# Redesigning a nanobody against endoribonuclease YbeY

The target, endoribonuclease YbeY from a candidate division KSB1 bacterium: MAGLLEKIWQAHGANAAEVEVQFVAEAMICSLHEQFLQDPSPTDIITFDLGVTPDHRRLALLCICPAVAARHARRFHTTLRREIHRLIVHGILHLLGYDDHDPGRRRRMRYRERAILKQLAV

The starting nanobody, numbered sequentially along its chain, as is the target: QVQLVESGGGLVQAGGSLRLSCAASGFTILGRGLAWYRQAPGKEREWVAAIITFLEFTKYADSVKGRFTISRDNAKNTVYLQMNSLKPEDTAVYYCYVRLGDDYWGQGTQVTVSA

Predicted structure:
Amino acid sequence: MAGLLEKIWQAHGANAAEVEVQFVAEAMICSLHEQFLQDPSPTDIITFDLGVTPDHRRLALLCICPAVAARHARRFHTTLRREIHRLIVHGILHLLGYDDHDPGRRRRMRYRERAILKQLAV
Amino acid sequence: QVQLVESGGGLVQAGGSLRLSCAASGFTILGRGLAWYRQAPGKEREWVAAIITFLEFTKYADSVKGRFTISRDNAKNTVYLQMNSLKPEDTAVYYCYVRLGDDYWGQGTQVTVSA
Repeated sequence: MAGLLEKIWQAHGANAAEVEVQFVAEAMICSLHEQFLQDPSPTDIITFDLGVTPDHRRLALLCICPAVAARHARRFHTTLRREIHRLIVHGILHLLGYDDHDPGRRRRMRYRERAILKQLAV
Repeated sequence: QVQLVESGGGLVQAGGSLRLSCAASGFTILGRGLAWYRQAPGKEREWVAAIITFLEFTKYADSVKGRFTISRDNAKNTVYLQMNSLKPEDTAVYYCYVRLGDDYWGQGTQVTVSA
């Protein structure tokens, strides 16, 4: 995990966040989803923004559900490893201010996401 | 209506202990990430510790690891910072923080550690 995050920051051009990744079971992520967003449905990732560290980087925890990610990997005809990498990059882009509220913002976010993943050779 | 209120600060000799409280109102802390920050005179505000109240997740700045413990009481809607083995360098105003779309800070509580 630390090696992957280092490569993501190299592709981005600066280490802009201190990110922790935690893998959780589907029951746990559904409980978090309900508590955080009042929606108990399964989701593949939830991001907790914890503010700015003394070195001016964003501190965040990414909670990822491998069971949900595995189902998505099968649907998208990719591997679980590639899907988890995509989810981590996606979560980091949200921390950096990207969003997917509308089609235009979603397209910009997807473009950046693909660019980073390409540089990771995945 | 979101409000964070810190308490428990004071004057203590080096090596002593204090327990800070952050009482939240206007939202429930359950399932949220909360953090303690501190600001010494003439310095930038710095992160100290963080907790996600539903997970068993805690994280600490290197300068306080092994000495400080963040915890919570969800029934009291309160987050705590137990500060042990205090040093003069720990002297600061301590702030509670949460992000609920916007950033919310408490008013701060003064901790003064004398040599």

Every structure and every effect on binding described here was computed rather than measured.

## 1. Positions 29, 31, 33 and 57

The first design put valine in place of Ile29, threonine in place of Gly31 and glutamine in place of Gly33 in the nanobody's CDR1 loop, plus tyrosine in place of Phe57 in CDR2. Ile29 had no steady contact, the glycines only grazed the target, and Phe57 lay against the target's Glu20 and Leu61.

The takeaway was that predicted binding improved, so this design became the template, the best so far and the basis for further substitutions. Thr31 met the target's Gln35, while Gln33 rested on Phe48 and hydrogen-bonded to the Asp49 backbone. Tyr57 added a hydrogen bond to Glu20 and contact with Leu50, and Val29 made no lasting contact. The new hydrogen bonds may have helped, but this comparison could not apportion credit.

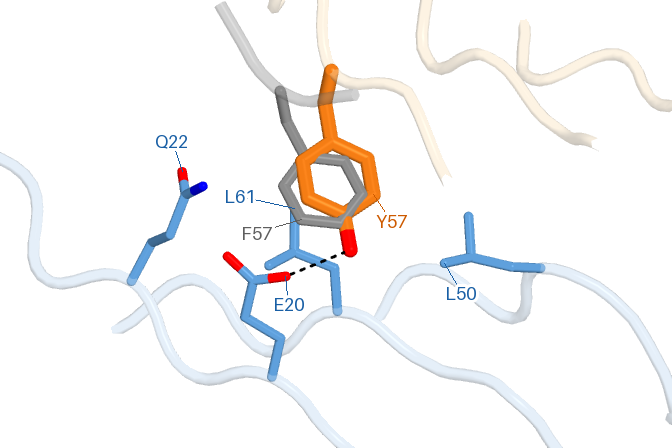
Tyrosine (orange) in place of the nanobody's Phe57 (gray), with target residues Glu20, Gln22, Leu50 and Leu61 in blue. Here and below, any dashes link polar atoms that lie close in one sampled model; the text counts only contacts that most of the models share.

## 2. Position 54

Next came isoleucine in place of the nanobody's Phe54, a CDR2 residue that leaned on Ser31, Leu32, Gln35 and Phe36 in a target helix.

This variant was predicted to bind about as tightly as the template, which stayed unchanged. Ile54 only brushed the target's Met28, Ser31 and Leu32, while the nanobody's Leu55 traded contact with Phe48 for Met28. The aromatic ring appeared dispensable.

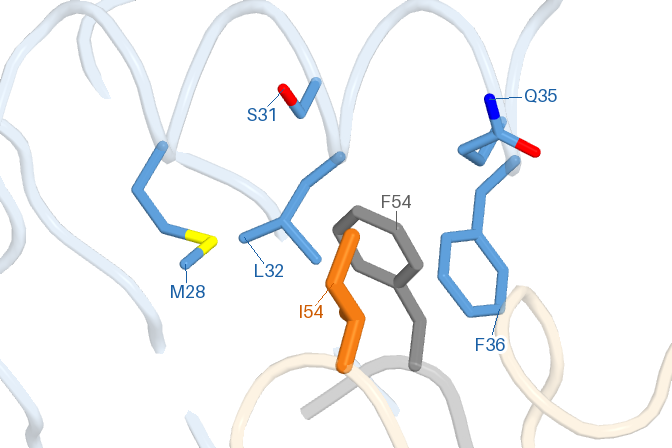
Isoleucine in place of Phe54, beside the target's Met28, Ser31, Leu32, Gln35 and Phe36.

## 3. Positions 31, 50, 54 and 55

This design gave the nanobody aspartate in place of Thr31, glycine in place of Ala50, tyrosine in place of Phe54 and valine in place of Leu55. On the target, Thr31 had touched Gln35, Ala50 had touched Leu50, Phe54 had covered the helix, and Leu55 had reached Leu32 and Phe48.

According to the model, binding fell sharply, and the set was dropped. No reliable complex emerged to inspect. Shrinking two nonpolar side chains may have loosened the fit, though the added polar groups could also have been responsible.

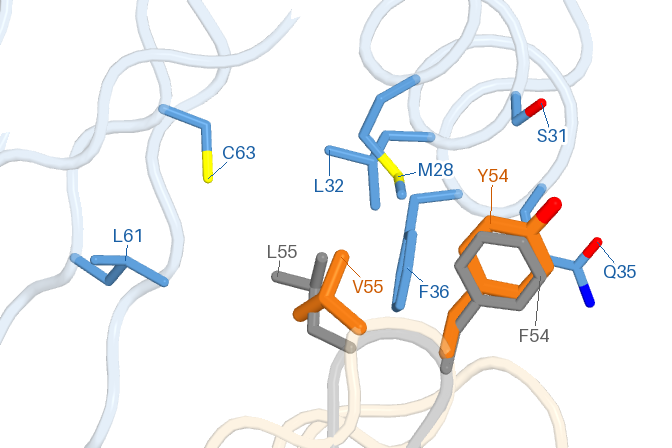
Tyrosine in place of Phe54 and valine in place of Leu55, near the target's Met28, Leu32, Phe36 and Leu61.

## 4. Positions 35, 52, 54 and 57

Here the nanobody received arginine in place of Ala35, leucine in place of both Ile52 and Phe54, and tryptophan in place of Tyr57. Ala35 had skimmed the target's Leu50, and Ile52 had nestled among Phe36, Phe48, Leu50 and Leu61. Phe54 had faced the helix, and Tyr57 had bonded to Glu20.

The upshot was far poorer predicted binding, so the template stood. The model could not place this variant with confidence. A long, charged arginine beside the target's Leu50 was one suspect among several.

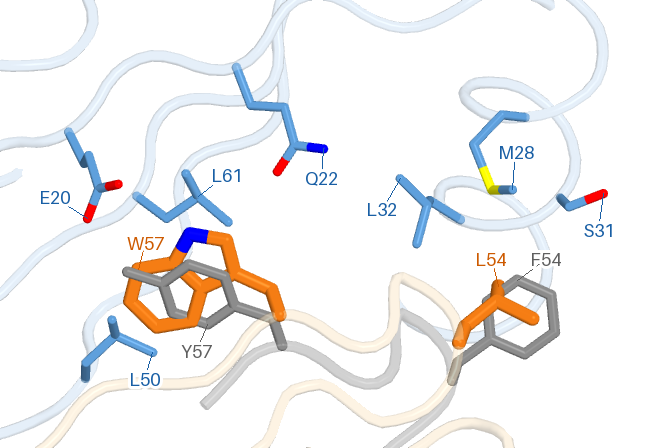
Tryptophan in place of Tyr57 and leucine in place of Phe54, with the target's Glu20, Leu32, Leu50 and Leu61.

## 5. Position 52

The only substitution was tryptophan in place of the nanobody's Ile52, which sat against the target's Phe36, Phe48, Leu50 and Leu61.

This variant was expected to bind much less tightly than the template and was discarded. It had no trustworthy binding arrangement. Tryptophan suits greasy surroundings, but its rigid double ring probably needed more room than this cluster offered.

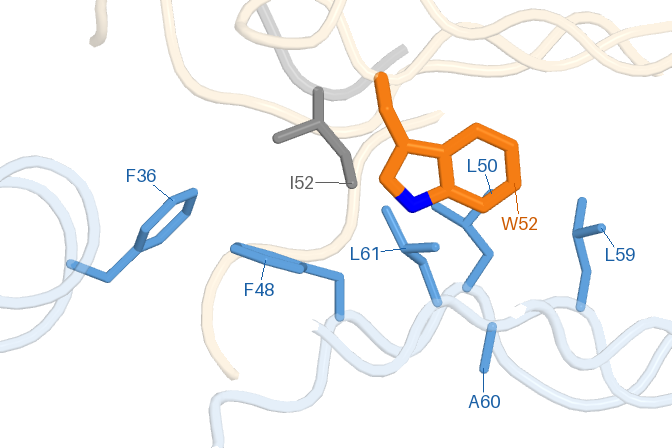
Tryptophan in place of Ile52, among the target's Phe36, Phe48, Leu50 and Leu61.

## 6. Position 53

This design had proline in place of the nanobody's Thr53, a CDR2 residue with no lasting target contact.

In the model, proline increased binding, and the design became the new template. Pro53 also stayed clear of the target, and the nanobody's Lys59 lost its contact with the target's Leu50, so contacts did not explain the gain. Proline restricts backbone rotation and may have steadied the loop in a useful shape.

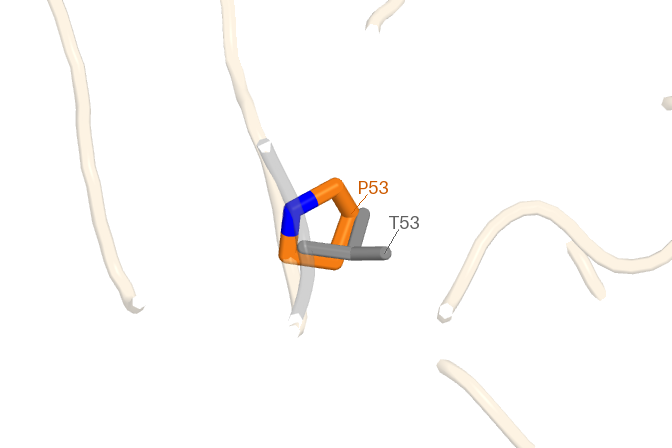
Proline in place of Thr53, with no target residue close enough to be drawn.

## 7. Position 55

Next was glycine in place of the nanobody's Leu55, whose side chain rested on the target's Leu32 and Phe48.

The result was a steep decline in predicted binding, and leucine stayed. No convincing complex formed in the model. Removing the side chain likely left a hydrophobic patch uncovered, and glycine may also have made the loop floppier.

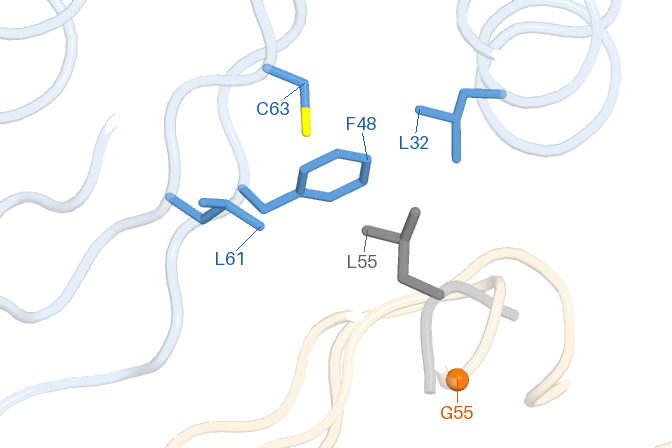
Glycine in place of Leu55, near the target's Leu32, Phe48, Leu61 and Cys63.

## 8. Position 55 again

This time the nanobody carried phenylalanine in place of Leu55, the residue touching the target's Leu32 and Phe48.

The variant was computed to bind far more weakly than the template and was set aside. Its position on the target was uncertain. Taken with glycine, this suggested a site that needed filling but had little room for a broad, flat ring.

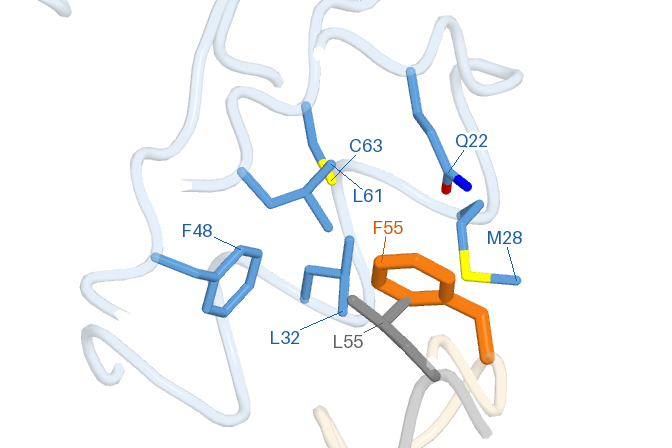
Phenylalanine in place of Leu55, near the target's Met28, Leu32, Phe48 and Leu61.

## 9. Position 33

In CDR1, this design put proline in place of the nanobody's Gln33, which hydrogen-bonded to the backbone of the target's Asp49.

The model indicated decreased binding, so glutamine remained. Pro33 lay against the target's Phe48 without that bond. The nanobody's Arg32 gained a hydrogen bond to the target's Phe36 backbone, and its Arg99 a salt bridge with Asp49. These apparently did not compensate for proline, which cannot donate a hydrogen bond and may have reshaped the loop.

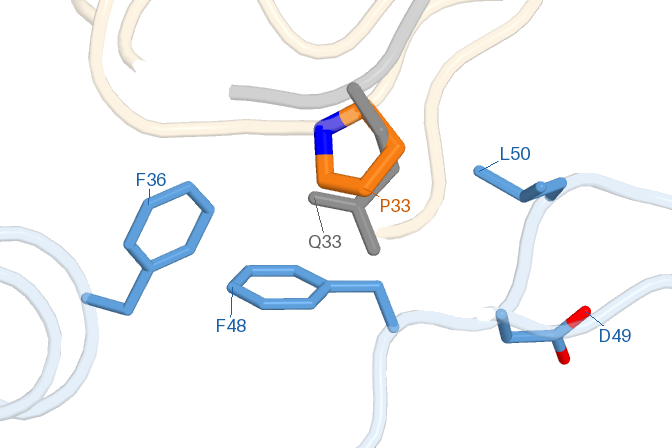
Proline in place of Gln33, beside the target's Phe36, Phe48, Asp49 and Leu50.

## 10. Positions 31, 54, 55 and 57

The nanobody took serine in place of Thr31, leucine in place of Phe54, methionine in place of Leu55 and arginine in place of Tyr57. The first three original residues had lined the target's helix, with Leu55 also reaching Phe48. Tyr57 had spanned Glu20, Leu50 and Leu61.

The verdict was much worse predicted binding, and nothing was kept. Without a dependable complex, the cause stayed unclear. Arginine could in principle pair with the target's Glu20, but may have covered the two leucines poorly.

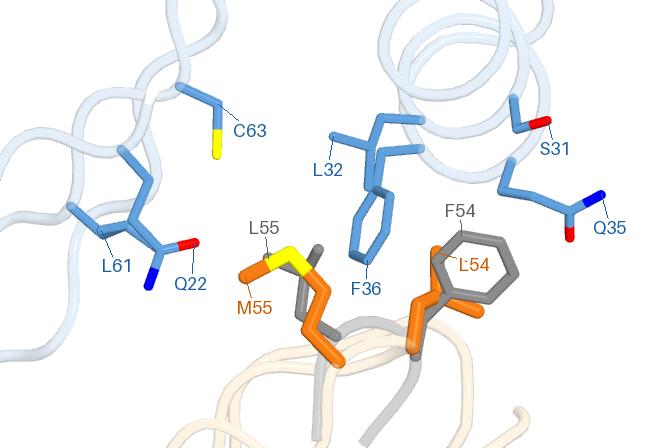
Leucine in place of Phe54 and methionine in place of Leu55, overlaid on the template's pose near the target's Leu32, Gln35, Phe36 and Leu61.

## 11. Positions 31, 33, 57 and 59

This design combined arginine in place of Thr31, aspartate in place of Gln33, leucine in place of Tyr57 and arginine in place of Lys59. Those nanobody residues had engaged the target's Gln35, Asp49, Glu20 and Glu18 respectively, the last through a salt bridge.

It was predicted to bind far less tightly than the template and went no further. The model found no clear way to dock it. Possible reasons included a negative charge near the target's Asp49 and leucine's inability to hydrogen-bond to Glu20.

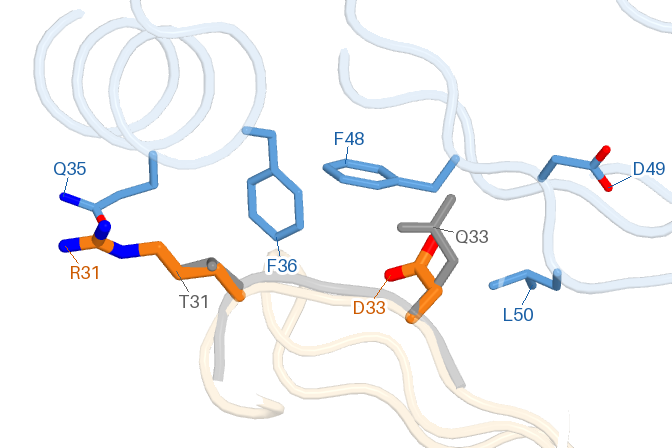
Aspartate in place of Gln33 and arginine in place of Thr31, overlaid on the template's pose by the target's Gln35, Phe48 and Asp49.

## 12. Position 57

Here the nanobody had phenylalanine in place of Tyr57, which hydrogen-bonded to the target's Glu20 and packed against Glu20, Leu50 and Leu61.

According to the model, this reduced binding, and tyrosine was retained. Phe57 kept the same packing partners but lost the hydrogen bond, while the nanobody's Lys59 gained a salt bridge to Glu20. Since the two rings differ only by a hydroxyl, that group's bond to the glutamate probably mattered.

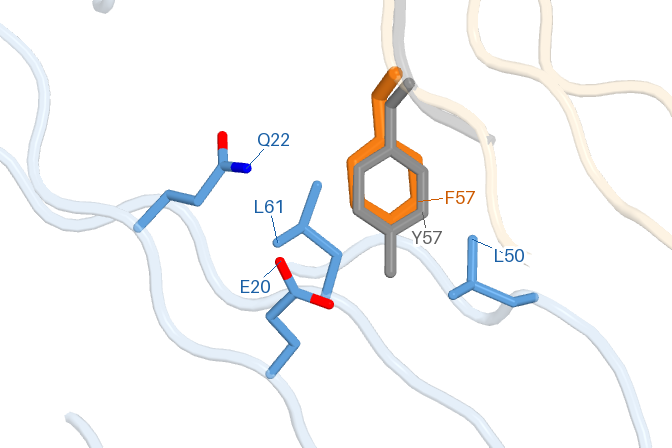
Phenylalanine in place of Tyr57, facing the target's Glu20, Gln22, Leu50 and Leu61.

## 13. Positions 32, 50, 57 and 59

The nanobody received histidine in place of Arg32, arginine in place of Ala50, lysine in place of Tyr57 and arginine in place of Lys59. On the target, Arg32 had grazed Phe36 and Ala50 had touched Leu50, while Tyr57 and Lys59 had bonded to Glu20 and Glu18.

The bottom line was a large loss of predicted binding, leaving the template as it was. No credible complex resulted. Positive charges might seem to suit the target's glutamates, but the new ones may have crowded its nonpolar Leu50.

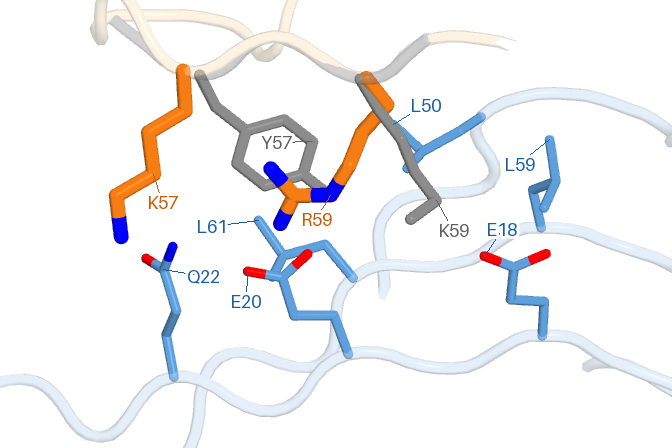
Lysine in place of Tyr57 and arginine in place of Lys59, overlaid on the template's pose near the target's Glu18, Glu20, Leu50 and Leu61.

## 14. Positions 31, 35, 50 and 55

This set placed valine in place of Thr31, lysine in place of Ala35, arginine in place of Ala50 and tyrosine in place of Leu55. The nanobody's Thr31 had met the target's Gln35, both alanines had bordered Leu50, and Leu55 had contacted Leu32 and Phe48.

The variant was expected to bind much more weakly than the template and was not adopted. It could not be positioned reliably. Two long, charged side chains beside the target's Leu50 could have been responsible, as could another aromatic ring at nanobody position 55.

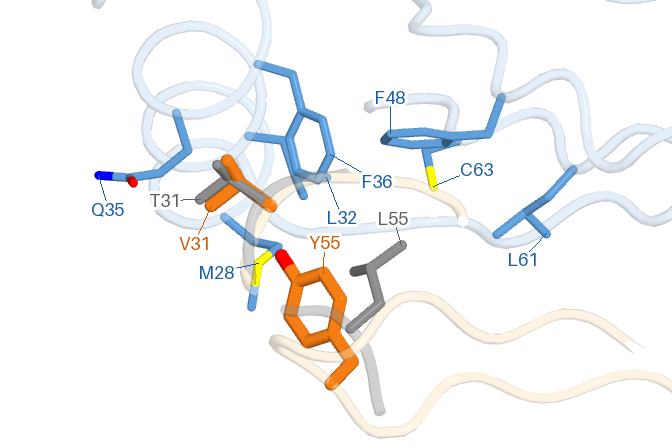
Tyrosine in place of Leu55 and valine in place of Thr31, overlaid on the template's pose near the target's Leu32, Gln35, Phe36 and Phe48.

## 15. Position 54 again

This design used methionine in place of the nanobody's Phe54, which lay across the target's Ser31, Leu32, Gln35 and Phe36.

The model showed increased binding, making this the new template. Met54 kept those contacts except Phe36. The nanobody's Leu55 extended to the target's Met28 and Cys63, and its Arg32 hydrogen-bonded to the Gln35 backbone, although its Ala50 and Ile52 lost Leu50 and Phe36 respectively. Flexible, unbranched methionine may have followed the helix more closely than isoleucine while giving its neighbours more room than phenylalanine.

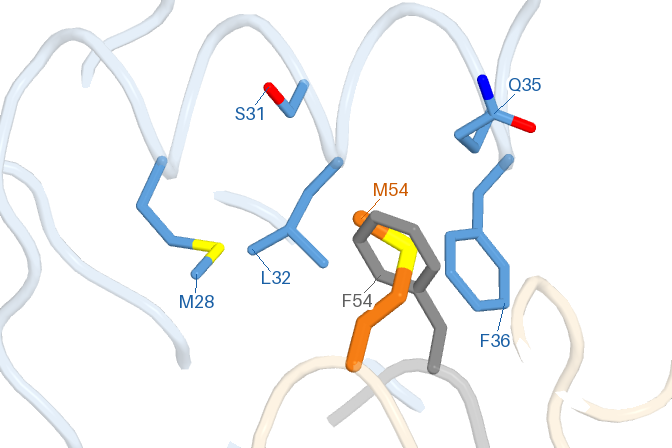
Methionine in place of Phe54, beside the target's Met28, Ser31, Leu32, Gln35 and Phe36.

## 16. Positions 32, 52, 55 and 57

The nanobody was given asparagine in place of both Arg32 and Ile52, aspartate in place of Leu55 and leucine in place of Tyr57. Arg32 and Tyr57 had hydrogen-bonded to the target's Gln35 and Glu20. Ile52 had touched Phe48, and Leu55 had sat among Met28, Leu32, Phe48 and Cys63.

The takeaway was far weaker predicted binding, so the template held. The model settled on no reliable complex. Burying polar groups on a greasy surface was probably costly, though lost hydrogen bonds could also have contributed.

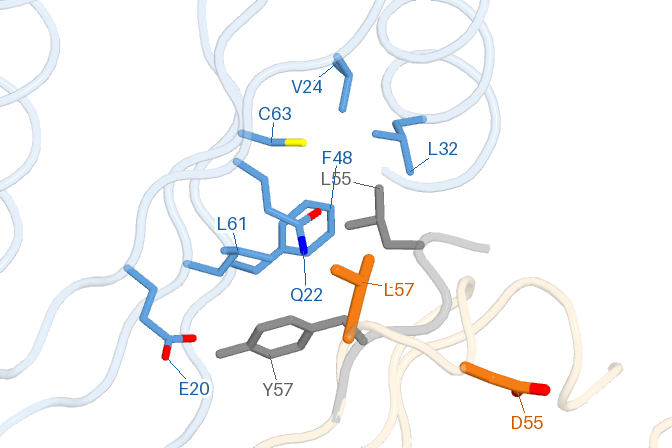
Aspartate in place of Leu55 and leucine in place of Tyr57, overlaid on the template's pose near the target's Glu20, Leu32, Phe48 and Leu61.

## What the predictions favor

The best nanobody was design 15: QVQLVESGGGLVQAGGSLRLSCAASGFTVLTRQLAWYRQAPGKEREWVAAIIPMLEYTKYADSVKGRFTISRDNAKNTVYLQMNSLKPEDTAVYYCYVRLGDDYWGQGTQVTVSA

It carried Val29, Thr31, Gln33, Pro53, Met54 and Tyr57. Its predicted binding was far better than the starting nanobody's, with moderate confidence in the modelled interface.

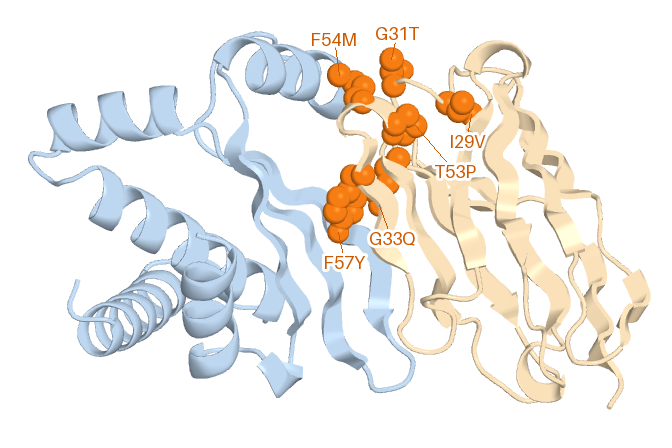
The final complex, with the target in pale blue, the nanobody in pale orange and side chains that differ from the start as orange spheres.

The predictions favored medium-sized nonpolar side chains at the centre: the nanobody's Ile52 against the target's Phe48, Leu55 against Leu32 and Phe48, and flexible Met54 along the helix. Proline suited nanobody position 53 without touching the target.

Around that core, they favored Tyr57, with its ring on the target's Leu50 and Leu61 and its hydroxyl bonded to Glu20, and Gln33, bonded to the Asp49 backbone. The nanobody's Lys59 paired with the target's Glu18 and Glu20, its Thr31 and Arg32 met Gln35, and its framework Trp47 bonded to the Leu50 backbone, though none of these four was tested alone.

The clearest things to avoid in the nanobody were tryptophan at 52, glycine or phenylalanine at 55, proline at 33 and loss of the hydroxyl at 57. Long, charged side chains at 35 or 50 and an acid at 55 also looked unfavorable, but only ever in combination with other substitutions.